The surface this binder covers on archaeal large ribosomal subunit protein uL11 runs from a pair of strands, across proline-bearing loops, to helices edged with lysines and an arginine. It offers greasy patches with plenty of charge around them.

The target: MEEISALVDAGNVSPGPPLGPKLGPLGVNIQQVVEDINEETKDFEGMQVPITLKVDPDTNEYEIEVGKPPTTALVKKEAGVEKASGKPGTEYKANLSRDKLEKIADMKKEDLLGKDSIQRMKEVAGTCRSMGIKIEGKEPQEFIDSL

The starting binder, a 94-residue helical miniprotein: SSEATFLKIEMKLLDLIPVALFVDDKDLKERAIEELDKLEKKLAKIIKEAAEKAKEIIGKEKEVAKSKDRKKARKVYDKAADKIEDIYYKYFAQ

In silico complex, binder last:
Amino acid sequence: MEEISALVDAGNVSPGPPLGPKLGPLGVNIQQVVEDINEETKDFEGMQVPITLKVDPDTNEYEIEVGKPPTTALVKKEAGVEKASGKPGTEYKANLSRDKLEKIADMKKEDLLGKDSIQRMKEVAGTCRSMGIKIEGKEPQEFIDSL
Amino acid sequence: SSEATFLKIEMKLLDLIPVALFVDDKDLKERAIEELDKLEKKLAKIIKEAAEKAKEIIGKEKEVAKSKDRKKARKVYDKAADKIEDIYYKYFAQ
Repeated sequence: MEEISALVDAGNVSPGPPLGPKLGPLGVNIQQVVEDINEETKDFEGMQVPITLKVDPDTNEYEIEVGKPPTTALVKKEAGVEKASGKPGTEYKANLSRDKLEKIADMKKEDLLGKDSIQRMKEVAGTCRSMGIKIEGKEPQEFIDSL
Repeated sequence: SSEATFLKIEMKLLDLIPVALFVDDKDLKERAIEELDKLEKKLAKIIKEAAEKAKEIIGKEKEVAKSKDRKKARKVYDKAADKIEDIYYKYFAQ
């Protein structure tokens, strides 16, 4: 299997650079691959998402693996911010609901350390703290203490 | 690819550091610190191996740097860059 990994703009991949030139040498239909990547990543539209293209060099058949966005990207999207705070703990620019926090924790379940959903929510709350984002109107540590 | 490997490390660090710094859960913090220690050891090995290869190539470059042949000097630098990339891939493609 030949593999190409790239960070793509989910749902908005084009056949041009940077992906097109990487695909050309593999002998695959670039337009079809790009169309398939956009379909496979449409749930992450608006974020960069890692993908891995696996190509069988004998048949030119391919598989697309879509990785999950970084937790920071998911928090930015769900909280509606473009830039994280440069002064976490002293400057809070946005708020994230508990339901959205749980959604992120569940989506990242396989990548997080937490043994249960409460620990995984604490992990995501730690990310919110580093980004200057409140949870249910509380500072993230205050939210974590209420779990 | 080496780019994908660095992305994976960066994503893990972005998840682990806030837990270690800000989450008051003893079990979770200890596990985050353990994972950070594992990543640090991996990075230290990569950096050490890359430095050893760079020193080998720089030794050859000292001879070329006294040369008027800029193509040979560029070739040595390009080869060093390829070797460093191969080392990164070796540690993170497995």

Every structure and every shift in binding here is a computer prediction, not an observation. Each step changes the best design so far, called the reference. Changed residues always belong to the binder.

Q: Loop residue Asp24 grazes the target's Gln141, and Leu28 in helix 2 rests against its Leu113, Gln119 and Glu123. After Asp24Tyr and Leu28Phe, how well does this binder bind?

A: Probably less well than before, so both are dropped. The model finds no reliable placement for the variant. Two aromatic rings may be too bulky here, but neither can be blamed individually.

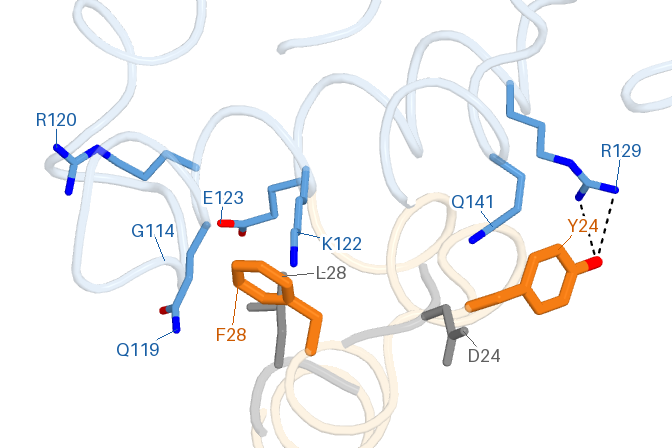
Asp24Tyr and Leu28Phe near the target's Gln119, Glu123 and Gln141, with old side chains gray, new ones orange and target residues blue. Each close-up shows one of several predicted models, with close polar atoms joined by dashes; the text follows the consensus of the predictions, so the two can differ.

Q: Pro18 in helix 1 lies on the target's Gly126, Thr127 and Ser130. Arg31 in helix 2 touches target Leu113, hydrogen-bonds to its backbone and sits against the like-charged Lys115. Which way does binding move with Pro18Lys and Arg31Met?

A: Neither way, by prediction, and the reference stands. Lys18 keeps Thr127 and Ser130, while Met31 keeps only the packing on Leu113. Losing a hydrogen bond may offset relief from charge repulsion.

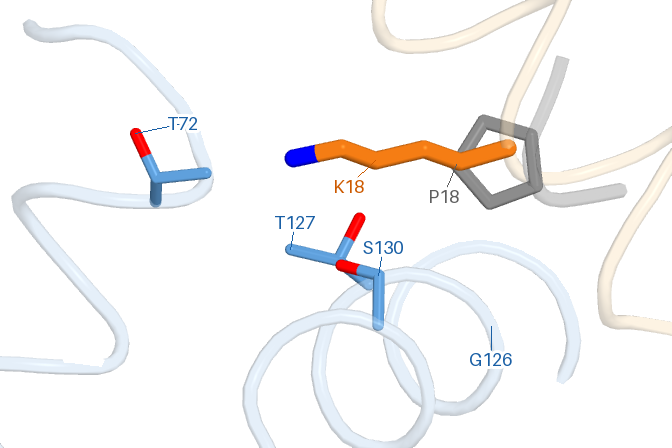
Pro18Lys beside the target's Gly126, Thr127 and Ser130.

Q: Leu16 in helix 1 leans on the target's Leu113. What's the call on Leu16Asn: keep, cut or indifferent?

A: Cut; predicted binding worsens. The binder's position is uncertain, but a polar amide is plausibly a poor neighbor for leucine.

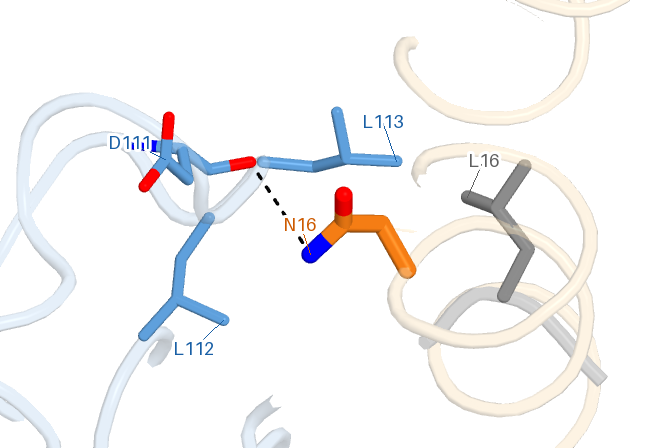
Leu16Asn near the target's Asp111, Leu112 and Leu113.

Q: Does Pro18Leu, replacing the ring that covers the target's Gly126, Thr127 and Ser130, make a better or a worse binder?

A: Neither; it is computed to be comparable and is not adopted. Its contacts are uncertain, but a larger hydrophobic side chain seems to add nothing.

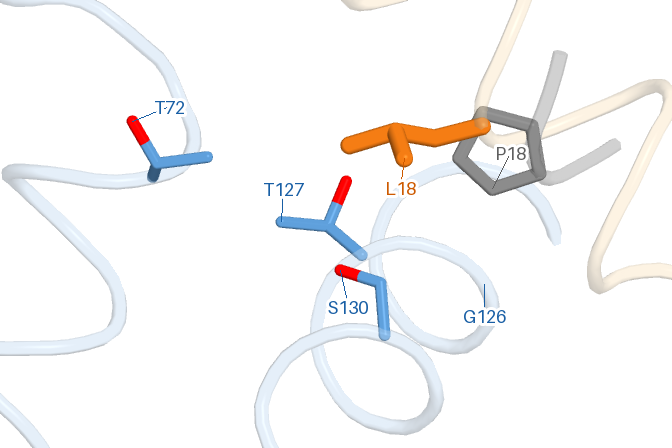
Pro18Leu with the target's Gly126, Thr127 and Ser130.

Q: True or false: Pro18Gln, a polar residue over that same patch, changes binding very little.

A: True, says the model, and proline stays. Again there is no trustworthy pose. With leucine and glutamine faring alike, this position looks tolerant.

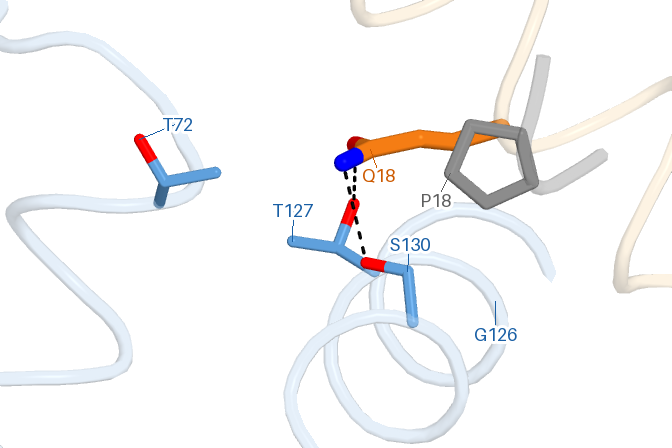
Pro18Gln next to the target's Gly126, Thr127 and Ser130.

Q: Ala32 and Glu35 in helix 2 both just brush the target's Leu113. Is Ala32Trp with Glu35Pro an improvement?

A: No, a predicted regression, so both go. No dependable pose emerges. Tryptophan could crowd the site and proline could disrupt the helix, but this step cannot separate them.

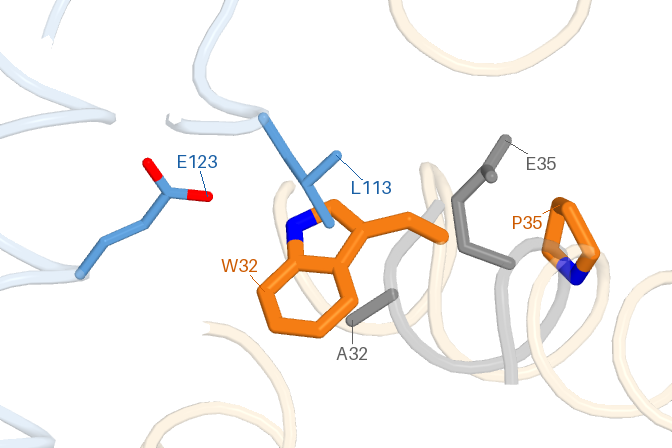
Ala32Trp and Glu35Pro near the target's Leu113 and Glu123.

Q: After Leu16Val shortens a side chain that meets the target's Leu113, how well does the binder bind?

A: Probably about as well as before, and Leu16 remains. The pose is unsettled, but set beside asparagine, valine suggests that hydrophobic character matters more here than length.

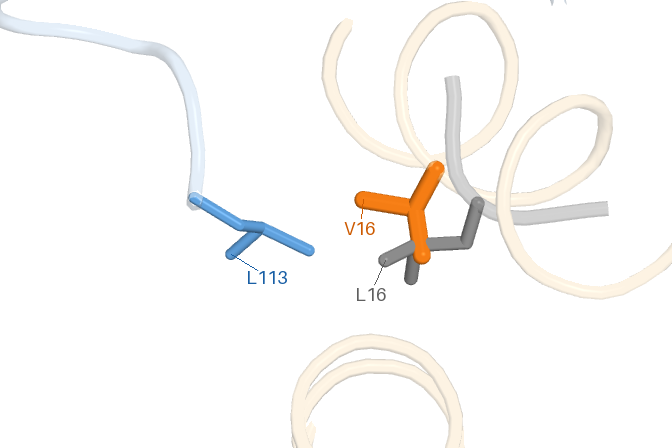
Leu16Val beside the target's Leu113.

Q: Loop residue Asp25 lies against the target's Lys122 and forms a salt bridge with it. Which way does Asp25Glu send binding?

A: Downward in the prediction, so Asp25 stays. The variant cannot be placed with confidence. Since the charge is the same, the extra carbon may spoil the bridge's geometry or the loop's shape.

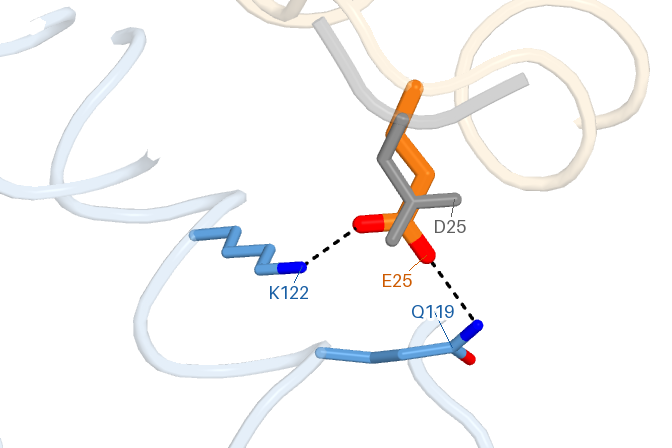
Asp25Glu with the target's Gln119 and Lys122.

Q: Ile47, in a loop after helix 2, has no lasting contact with the target. Keep, cut or indifferent on Ile47Asp?

A: Keep; predicted binding improves greatly, making this the reference. Asp47 also stays clear of the target, but the binder shifts. Its Asp15 gains a hydrogen bond to the backbone of target Thr71, and its Phe22 backbone gains one to target Arg129, although the binder's Arg70 now approaches that like charge. The effect seems indirect, perhaps through how the loop arranges the helices.

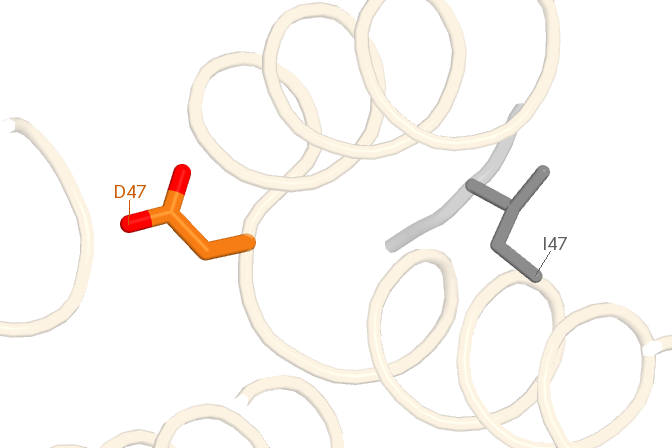
Ile47Asp, with the old binder laid onto the new pose and no target residue close enough to draw.

Q: Ile17 in helix 1 makes no regular contact with the target. Does Ile17Leu give a better or a worse binder?

A: A better one by prediction, and the new reference. Leu17 is no more of a contact, but the binder's Glu3 forms a salt bridge with target Lys22, and its Leu7 and Tyr88 engage target Leu7. Leucine suits helices better than isoleucine and may help seat this one.

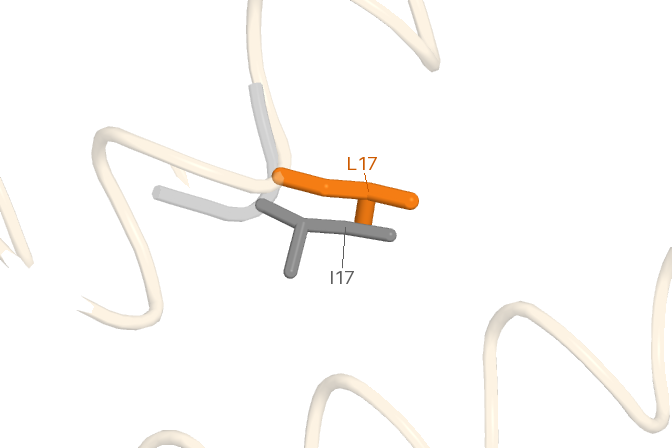
Ile17Leu, with no target residue near enough to show.

Q: Glu10 in helix 1 skims the target's Leu7, and Ala44 in helix 2 has no consistent target contact. True or false: Glu10Tyr with Ala44Pro changes binding very little.

A: False; computed binding improves, and both join the reference. Tyr10 still only skims Leu7, Pro44 stays off the target, and some packing elsewhere disappears, including the binder's Leu16 on target Leu113. The contacts do not explain the gain, and neither change can claim it alone.

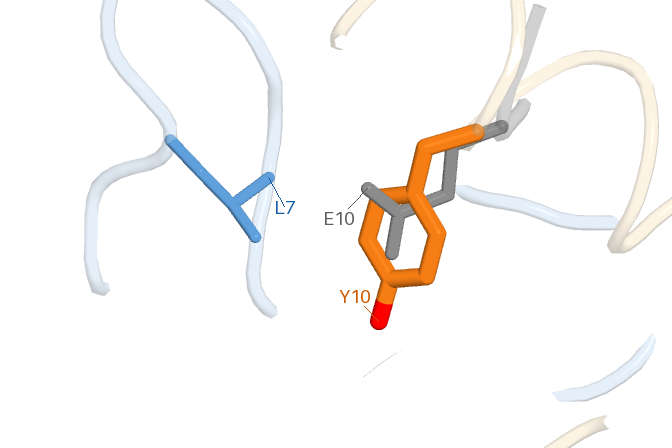
Glu10Tyr beside the target's Leu7.

Q: Lys12 in helix 1 hardly reaches the target's Asp111. Is Lys12Arg an improvement?

A: No; predicted binding is level, so Lys12 stays. Arg12 hydrogen-bonds to the backbone of Asp111, while the binder's Met11 trades target Pro70 for Leu7. An added hydrogen bond need not pay, perhaps because water serves as well.

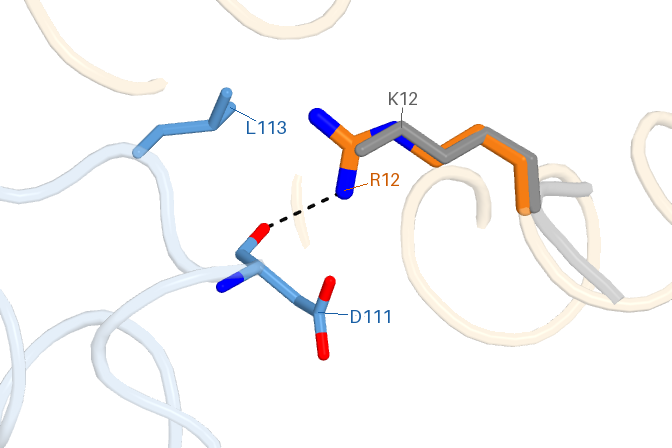
Lys12Arg near the target's Asp111 and Leu113.

Q: Leu14 in helix 1 sits on the target's Pro70. After Leu14Tyr, how well does the binder bind?

A: Probably far less well, and Leu14 is retained. Tyr14 still meets Pro70, but the binder's Tyr88 and Tyr89 lose hydrogen bonds to the target's Leu7 backbone and Gln48, respectively. The larger ring may lever helix 4 away from the strands.

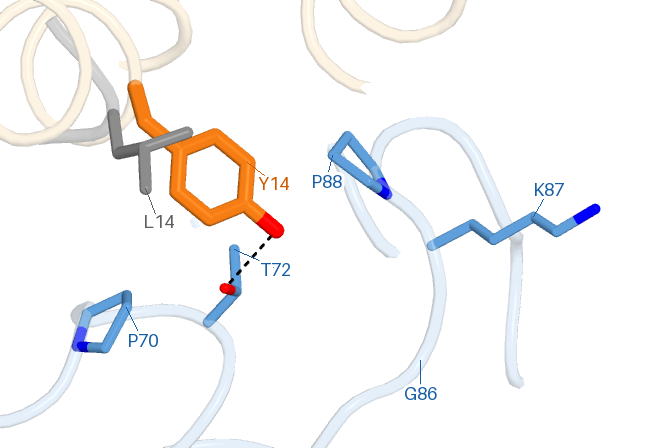
Leu14Tyr among the target's Pro70, Thr72, Lys87 and Pro88.

Q: Phe22 in helix 1 covers the target's Gly126, Arg129 and Ser130, and its backbone hydrogen-bonds to Arg129. Which direction does binding take with Phe22Tyr?

A: The model says downward, leaving Phe22 in place. Tyr22 preserves those contacts, but the binder's Arg74 loses its hold on the Arg129 backbone and Ser130. The added hydroxyl may be awkward to bury or may displace Arg74.

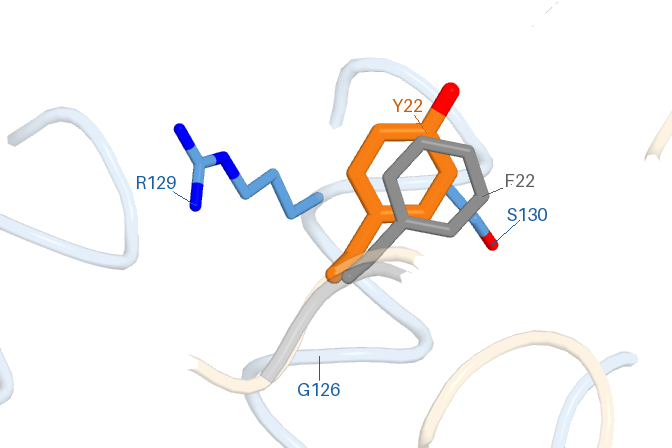
Phe22Tyr against the target's Gly126, Arg129 and Ser130.

Q: Ala32 in helix 2 makes only glancing contact with the target's Leu113. Keep, cut or indifferent on Ala32Leu?

A: Keep; binding is expected to improve, and this becomes the reference. Leu32 packs against Leu113, the binder's Leu16 returns to it, and its Phe92 reaches target Leu7. Filling out the hydrophobic cluster appears to outweigh hydrogen bonds lost at target Arg129 and Ser130.

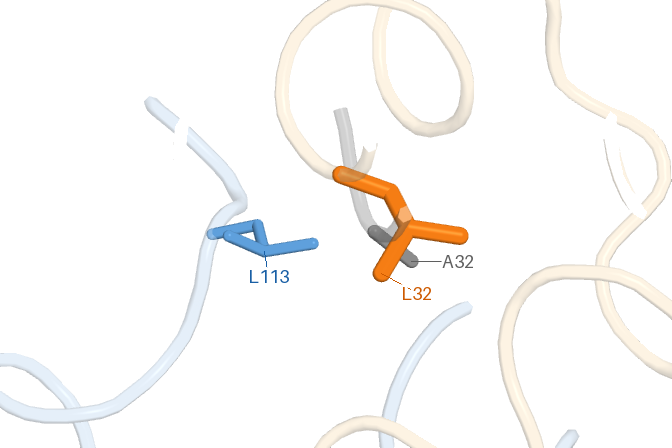
Ala32Leu next to the target's Leu113.

Q: With Leu32 nestled against the target's Leu113, does Leu32Tyr make a better or a worse binder?

A: A much worse one by prediction, so Leu32 stays. Tyr32 scarcely meets Leu113, and in helix 4 the binder's Tyr77 and Phe92 let go of target Pro88 and Leu7. A large, rigid ring probably does not fit, consistent with the earlier pair containing tryptophan.

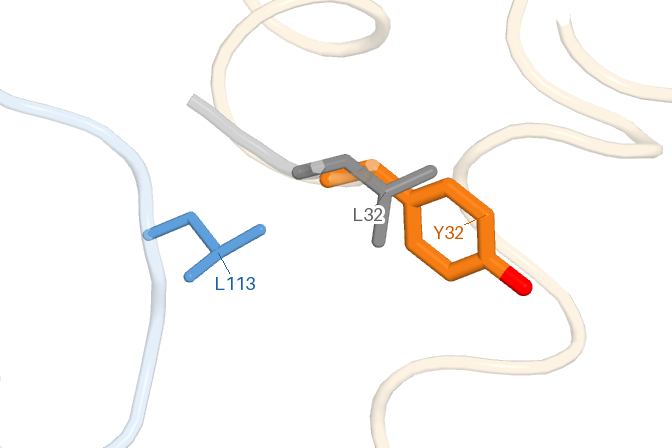
Leu32Tyr beside the target's Leu113.

Q: Lys79 in helix 4 has no sustained contact with the target. True or false: Lys79Glu changes binding very little.

A: True in the model, and the reference is unchanged. Glu79 also stays away from the target, which probably explains why reversing the charge matters so little.

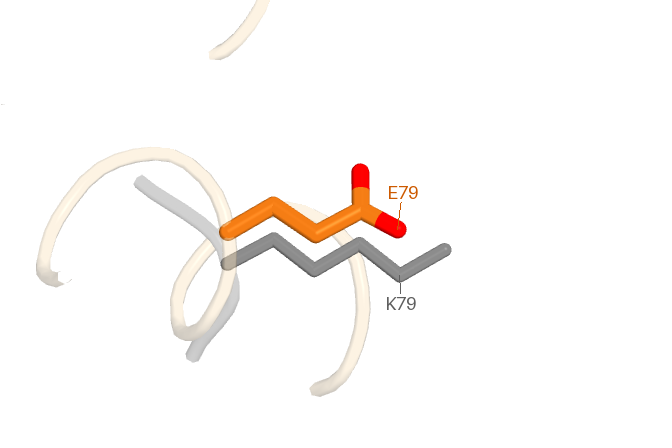
Lys79Glu, with no target residue within drawing range.

The best design carries Glu10Tyr, Ile17Leu, Ala32Leu, Ala44Pro and Ile47Asp. It has a confidently modelled interface and is predicted to bind far better than the start.

Its sequence: SSEATFLKIYMKLLDLLPVALFVDDKDLKERLIEELDKLEKKLPKIDKEAAEKAKEIIGKEKEVAKSKDRKKARKVYDKAADKIEDIYYKYFAQ

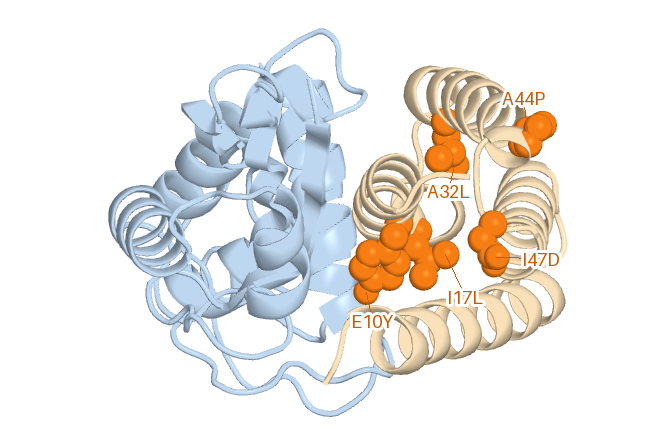
The final complex, with the target pale blue, the binder pale orange and side chains that differ from the start as orange spheres.

So what does this target want? The predictions favor aliphatic side chains around its Leu113, supplied by the binder's Leu16, Leu28 and Leu32. They favor leucine at binder position 14, joining Met11 on target Pro70, and phenylalanine at 22 over target Gly126, Arg129 and Ser130. The binder's Leu7, Tyr88 and Phe92 cover the strands, while its Arg74 and Tyr77 rest on target Pro88.

Polar anchors complete the modelled interface: the binder's Asp15 pairs with target Thr71 and Lys108, and its short Asp25 with target Lys122. Binder positions 12, 18 and 79 tolerate the alternatives tried.

The predictions argue against tyrosine at binder positions 14, 22 or 32, asparagine at 16 and glutamate at 25, as well as the pairs Tyr24 with Phe28 and Trp32 with Pro35. They also favor Leu17 and Asp47, which make no steady target contact but may help position the residues that do.